User: The target is the ascorbate-specific PTS system EIIA component from Clostridia.

Target sequence: MDKILNESHIRIKEKAADWEEAVRKAGAVLVEEGSIRPAYVEKMIQSVKELGPYIVIMPGFALAHAAPCEDVVKSDMALITLDTPVEFGSPNDPVSVLLCLGCTDSTSHLDTLSRVAETLLVEERIDMIAKADSVEEVVRIMAGKEMPA

Starting nanobody, numbered sequentially along its chain: EVQLLESGGGLVQPGGSLRLSCAASGRISFAGGMGWFRQAPGKGREFVATIALSNDLTYYGDSVKGRFTISRDNSKNTAYLQMNSLRAEDTAVYYCAAQDFFSPGFRRPEEYDYWGQGTQVTVSS

In silico complex, binder last:
Amino acid sequence: MDKILNESHIRIKEKAADWEEAVRKAGAVLVEEGSIRPAYVEKMIQSVKELGPYIVIMPGFALAHAAPCEDVVKSDMALITLDTPVEFGSPNDPVSVLLCLGCTDSTSHLDTLSRVAETLLVEERIDMIAKADSVEEVVRIMAGKEMPA
Amino acid sequence: EVQLLESGGGLVQPGGSLRLSCAASGRISFAGGMGWFRQAPGKGREFVATIALSNDLTYYGDSVKGRFTISRDNSKNTAYLQMNSLRAEDTAVYYCAAQDFFSPGFRRPEEYDYWGQGTQVTVSS
């Protein structure tokens, strides 16, 4: 599958004391890129506080996102791994891998979420990403079928 | 392709109970959701309840909180809506709906990818 995740949008072995800090760190990558405003990060956190940990969609993996809004400047995504997992209060806890997603509209939002889910449906791939020692390794794992060995 | 088949609708007295079922034929993503909307004559589709399939989190419309319970049986690929303390204003066609990916916009009908044909619930003396 074509790569939609830039090496510059990947940070590995990040440190976070709790899930809120983890989400902030994932969102900071996109804020630094100019793709989302800081207010969008606050919306992601508020959404989890209001609705519970719906973003933890596989063992070890959270897809940090909120509804599309004006605080998303351009559609983009970032990935971080954590050196110490965090707990969201989900049956899929603890979480070691977070993907932060910003989308500019609802149609694009649903399509993108579906594609991300299909790419990361395999628990084995999430575990490999969590253990990766380099950004290049993460990119290879995300590309999967192009580099089988 | 997913097809949704509702059952369990019917006529019931005020204060009574009904249980709706929605069987999915085909695969809904483990990251998806299943839920219920209802439509009374002359009104738009109103959100009733939804369940996120990856973690079983449940959400309800304000008008049904405390009276309705959504659940599912993963082995049967089926969602259920237990409706208690029914009132005349609950009279509507109830639609099962599903998402390939669960969304915080789950109260909006346009966030759902698949729809059933609907089952009539009538609450009348």

Reply: Every structure and binding effect described here is computed rather than measured.

User: Binder S103, in CDR3, only grazes target H109. Is S103->F likely to hurt the interaction?

Reply: Yes, it is predicted to hurt badly, so the starting design remains the baseline. The variant has no reliable placement on the target, leaving no contacts to explain the drop. The loop may struggle to accommodate a large ring in this particular sequence.

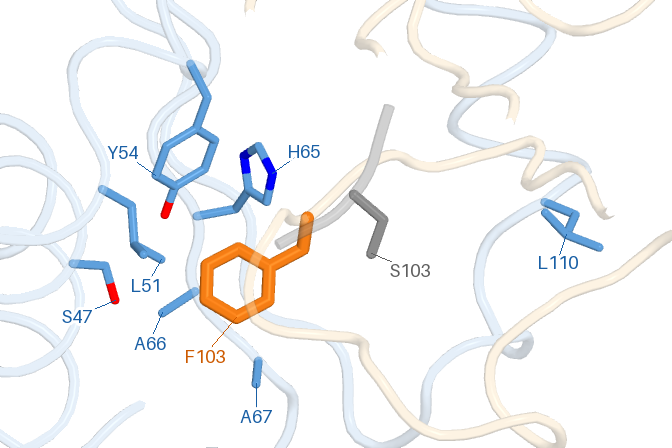
S103->F near target H65, A66 and A67, with the old side chain gray, the new one orange and target residues blue. Only one of the repeated predictions is pictured each time, with dashes for its possible hydrogen bonds; the text counts only contacts that most of the models share.

User: Binder A52, in CDR2, has no steady contact. How does A52->L alter the interaction?

Reply: The predicted interaction is enhanced, and this becomes the baseline. Leucine rests against target Y54, probably filling space that alanine cannot reach. Binder F101 also gains contact with target L101, and binder P104 with target L51.

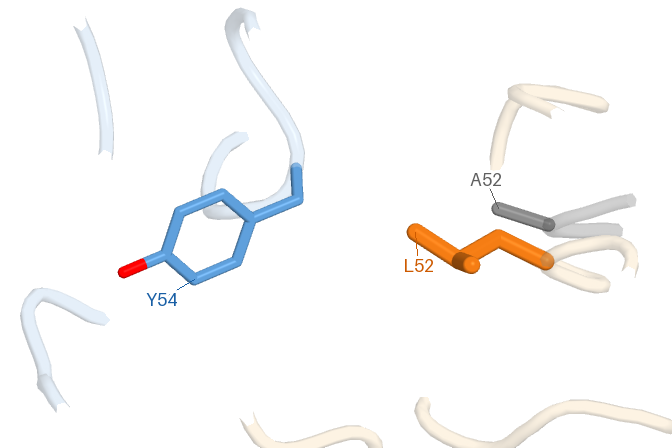
A52->L beside target Y54.

User: In CDR2, binder N55 hydrogen-bonds to the backbone of target V56, while D100 in CDR3 has no lasting contact. Is complex formation favoured or disfavoured by N55->Y + D100->N?

Reply: Disfavoured in the predictions, so the baseline stays. The tyrosine bonds to the backbone of target P53 instead and touches target P91, while N100 stays unengaged. Binder D113 reaches target L110, but binder L57 loses target P53 and binder P104 loses target L51. The bulkier residue may shift the loops, though neither swap is tested alone.

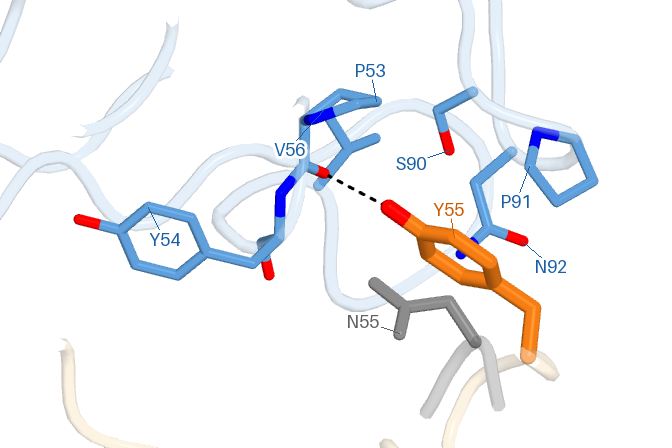
N55->Y among target P53, V56 and P91.

User: Binder Y114, in CDR3, makes no stable contact. Would Y114->G weaken binding?

Reply: No, predicted binding stays about the same. Glycine makes no steady contact either, suggesting that this ring adds little to the interface. The baseline keeps Y114.

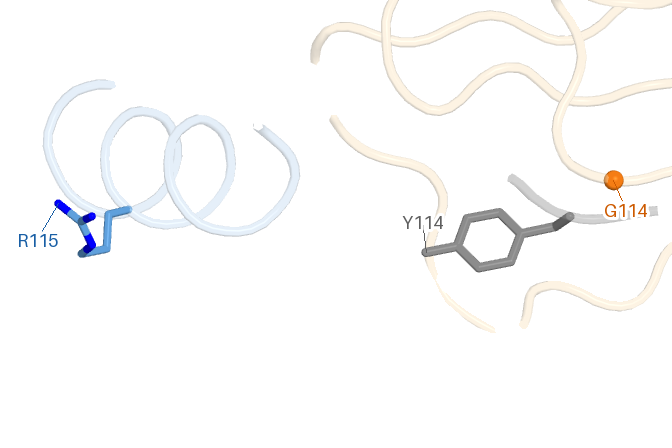
Y114->G with target R115.

User: In the binder's CDR2, S54 touches target I57, and Y59 lies against target L51 and hydrogen-bonds to its backbone. What does S54->M + Y59->R do to the interaction?

Reply: The computed interaction is greatly diminished, and neither swap is kept. No dependable bound arrangement emerges. Methionine might crowd a tight spot, or charged arginine might suit the leucine poorly, but the effects cannot be separated.

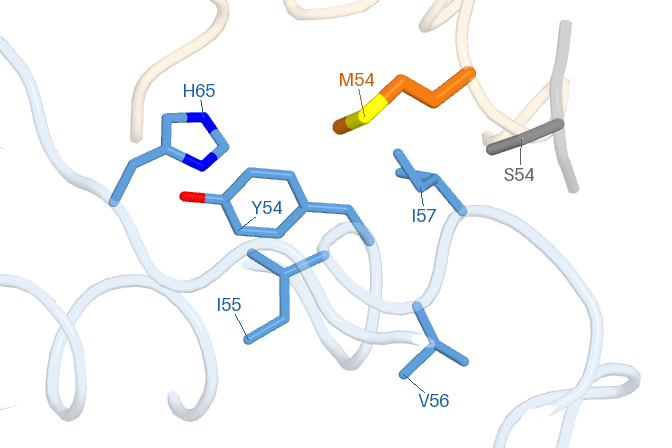
S54->M near target Y54, V56 and I57.

User: In the binder's CDR3, Q99 has no steady contact and G105 just brushes target A67. Does Q99->D + G105->D favour or disfavour the complex?

Reply: It favours the modelled complex, and both swaps join the baseline. D99 remains unengaged and D105 still only brushes target A67, so the contacts do not explain the gain. Altered charge or loop shape is a possibility.

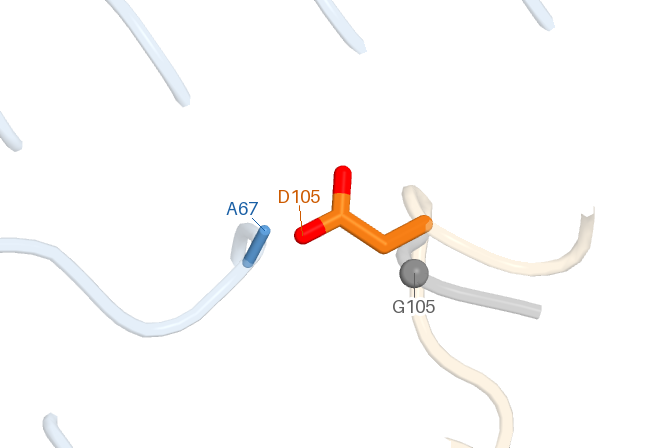
G105->D beside target A67.

User: Binder L52 rests on target Y54, and F101 in CDR3 nestles among target L63, H65, L101, H109 and L113. Could you tell me whether L52->H + F101->W is likely to hurt?

Reply: Yes, the predicted loss is large, and the baseline stands. Histidine keeps target Y54 and adds a hydrogen bond to its backbone. Tryptophan retains target L63 and L113 and reaches A117, but loses H65, L101 and H109. The larger ring may fit this mostly nonpolar pocket poorly, although burying a polar histidine could also cost something.

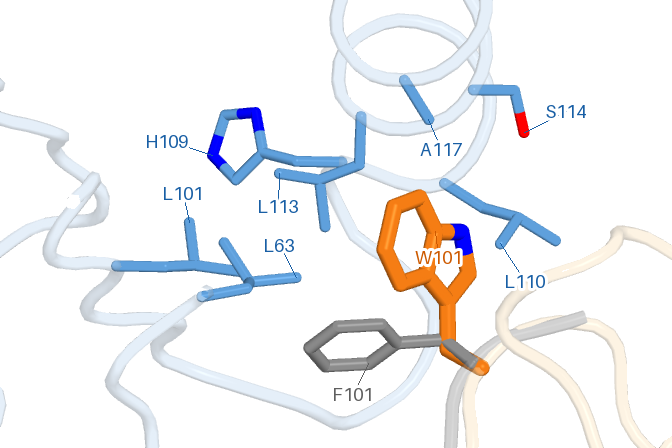
F101->W among target L63, L101, H109, L113 and A117.

User: Binder F30, in CDR1, contacts target I57, M58 and L121, while binder S103 now skims target A67. How does F30->I + S103->F change the interaction?

Reply: It is predicted to strengthen it, giving a new baseline. Isoleucine keeps target M58 and L121 but gives up I57. The new phenylalanine lies against target H65, P68, C103 and S106, and binder E111 gains a hydrogen bond to target S106.

Covering that extra surface plausibly helps. Yet S103->F alone fares very badly in the starting design, so its value seems to depend on I30, the swaps already adopted, or both.

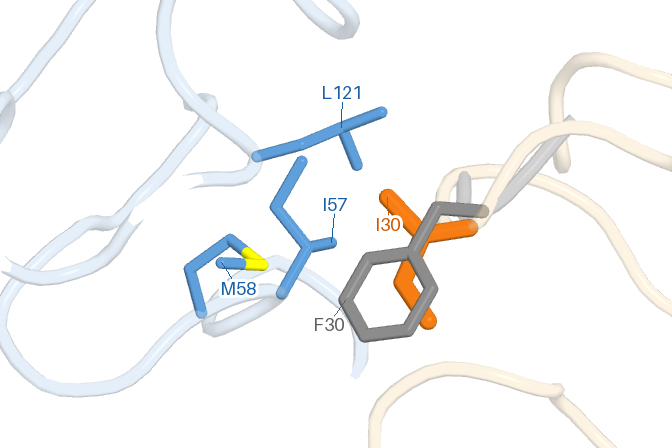
F30->I beside target I57, M58 and L121.

User: Binder Y59 still touches target L51 and bonds to its backbone. Is complex formation favoured by Y59->W?

Reply: It is essentially unaffected in the predictions, so Y59 stays. Tryptophan preserves both interactions and also reaches target Y54. Tyrosine apparently supplies enough aromatic surface already.

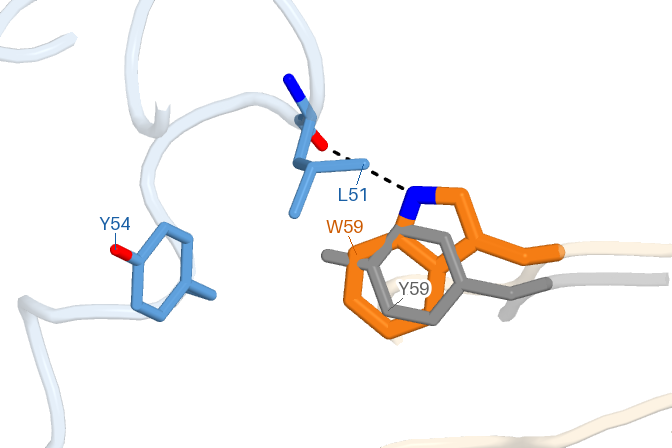
Y59->W with target L51 and Y54.

User: Binder I30 meets target M58 and L121, and binder F101 meets target L63, H65, L101 and L113. Is I30->F + F101->W likely to harm binding?

Reply: Yes, binding is expected to weaken, and the baseline holds. F30 regains target I57 and binder P104 picks up target S47, but binder N55 loses a hydrogen bond to the backbone of target P53. Tryptophan again gives up target H65 and L101 while reaching A117. That repeated pattern suggests phenylalanine fits the pocket better, though both tryptophan variants carry another swap.

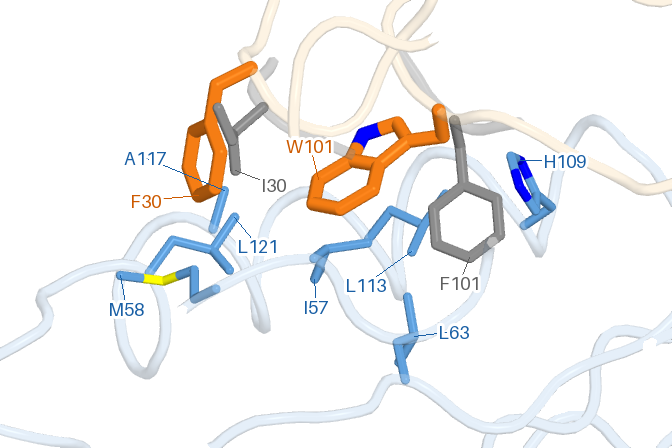
I30->F + F101->W with target I57, M58, L63, L113, A117 and L121.

User: Binder Y59 has its contact and backbone bond with target L51, and binder D105 lightly touches target A67 and P68. What effect does Y59->F + D105->N have?

Reply: It leaves the computed interaction about the same, and is not adopted. Phenylalanine keeps target L51 without the hydrogen bond, asparagine settles against target A67, and binder L57 gains target G52. The hydroxyl and the negative charge both look dispensable, unless the swaps offset each other.

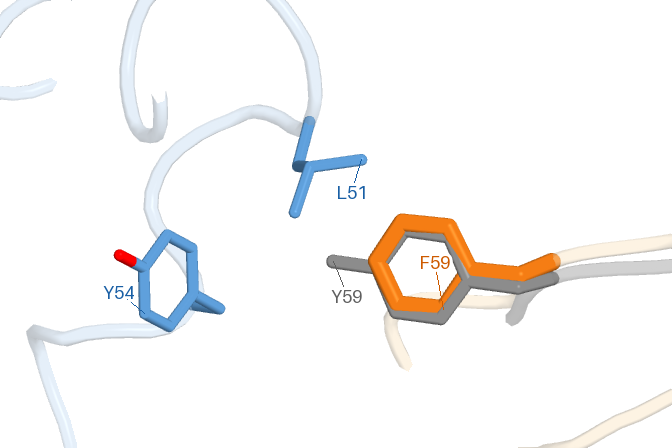
Y59->F with target L51 and Y54.

User: At that same contact with target L51, is the complex favoured or disfavoured by binder Y59->H?

Reply: Disfavoured, according to the predictions, so tyrosine remains. Histidine keeps both the contact and the backbone bond. Binder L57 gains target G52, while binder I30 loses target M58. Given the results with phenylalanine and tryptophan, a sizeable hydrophobic ring probably matters more here than the hydrogen bond.

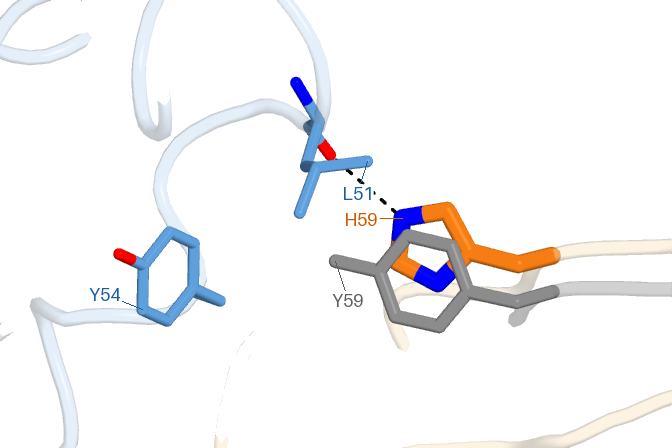
Y59->H with target L51 and Y54.

User: In CDR3, binder P104 sits against target L51, Y54, A66 and A67, and binder D105 grazes target A67 and P68. Would P104->V + D105->G hurt the interaction?

Reply: Yes, it is predicted to hurt severely, and the baseline is unchanged. Valine holds only target Y54 and A67, glycine has no steady contact, and binder F103 loses target H65 and P68. Removing a rigid proline while adding a flexible glycine may loosen the turn that positions F103.

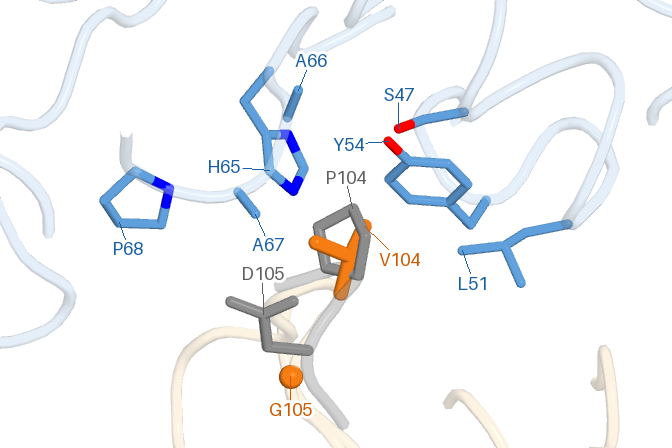
P104->V + D105->G near target L51, Y54, A66, A67 and P68.

User: Binder F102, in CDR3, leans on target Y54 and hydrogen-bonds through its own backbone to target H65. Binder F103 covers target H65, P68, C103 and S106. How does F102->M + F103->L alter binding?

Reply: Predicted binding is sharply diminished, so both rings stay. Methionine only skims target Y54 and H65, and leucine keeps just target P68. Binder N55 and E111 lose their bonds to target P53 and S106 respectively, and binder P104 loses target L51. Hydrophobicity alone seems insufficient, with broad, flat rings perhaps needed to seat the loop.

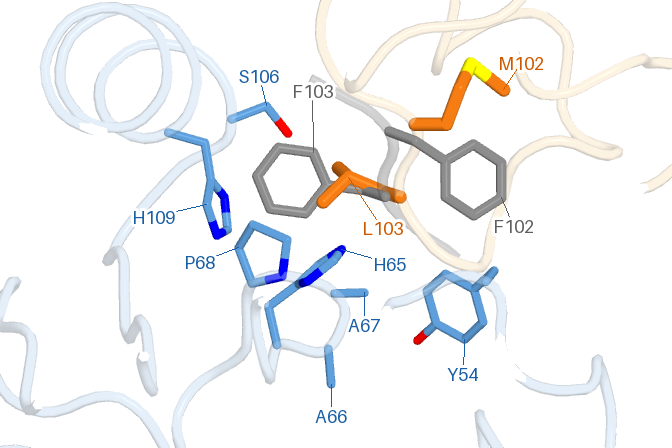
F102->M + F103->L near target Y54, H65, P68 and S106.

User: Binder L57, in CDR2, touches target P53 and Y54. Does L57->F favour or disfavour complex formation?

Reply: The predictions disfavour it, and the baseline keeps leucine. The ring spreads across target G52, P53, Y54 and P91, but binder N55 loses its bond to the backbone of target P53. The added bulk may displace that neighbour, outweighing the wider contact.

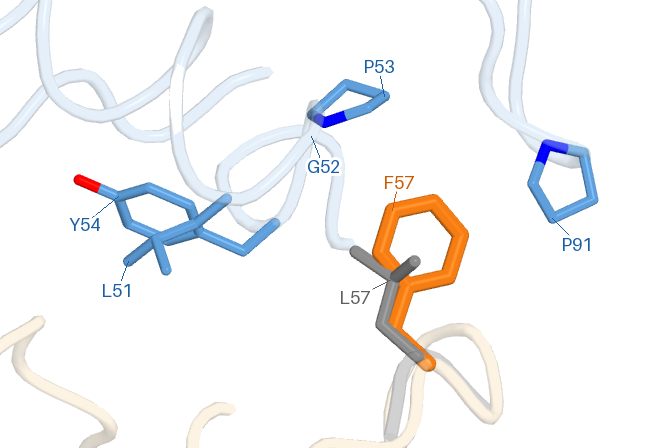
L57->F among target G52, P53, Y54 and P91.

User: Which design comes out best overall?

Reply: The one carrying F30->I + A52->L + Q99->D + S103->F + G105->D. It is predicted to be far better than the start, with a confidently modelled interface.

Final sequence: EVQLLESGGGLVQPGGSLRLSCAASGRISIAGGMGWFRQAPGKGREFVATILLSNDLTYYGDSVKGRFTISRDNSKNTAYLQMNSLRAEDTAVYYCAADDFFFPDFRRPEEYDYWGQGTQVTVSS

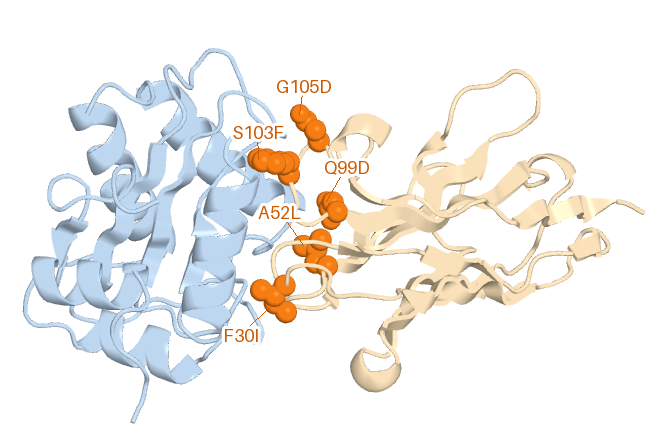
The final complex, with the target pale blue, the binder pale orange and side chains that differ from the start as orange spheres.

User: What does this target want from a binder?

Reply: The predictions favour closely fitted nonpolar side chains, especially in CDR3. Binder F101 occupies the pocket of target L63, H65, L101 and L113, while binder F102 and a rigid P104 meet target Y54. Binder F103 extends over target H65 and P68, given a suitable surrounding sequence. Binder F106 touches target L51 and binder E111 bonds to target S106, though neither is varied.

In CDR2, they favour leucines at 52 and 57 against target Y54, and tyrosine, phenylalanine or tryptophan at 59 against target L51. The binder's compact S54 and N55 supply hydrogen bonds, and its I30 in CDR1 covers target M58 and L121. Aspartates at binder 99 and 105 help as a pair, for unclear reasons.

The predictions argue against phenylalanine at binder 57 and histidine at 59. Less certainly, because the swaps come in pairs, they discourage tryptophan at 101, histidine at 52, bulk at 54 or 55, arginine at 59, and replacing the rings at 102 to 104. Extra contact is no guarantee of a predicted gain, particularly when neighbouring interactions are lost.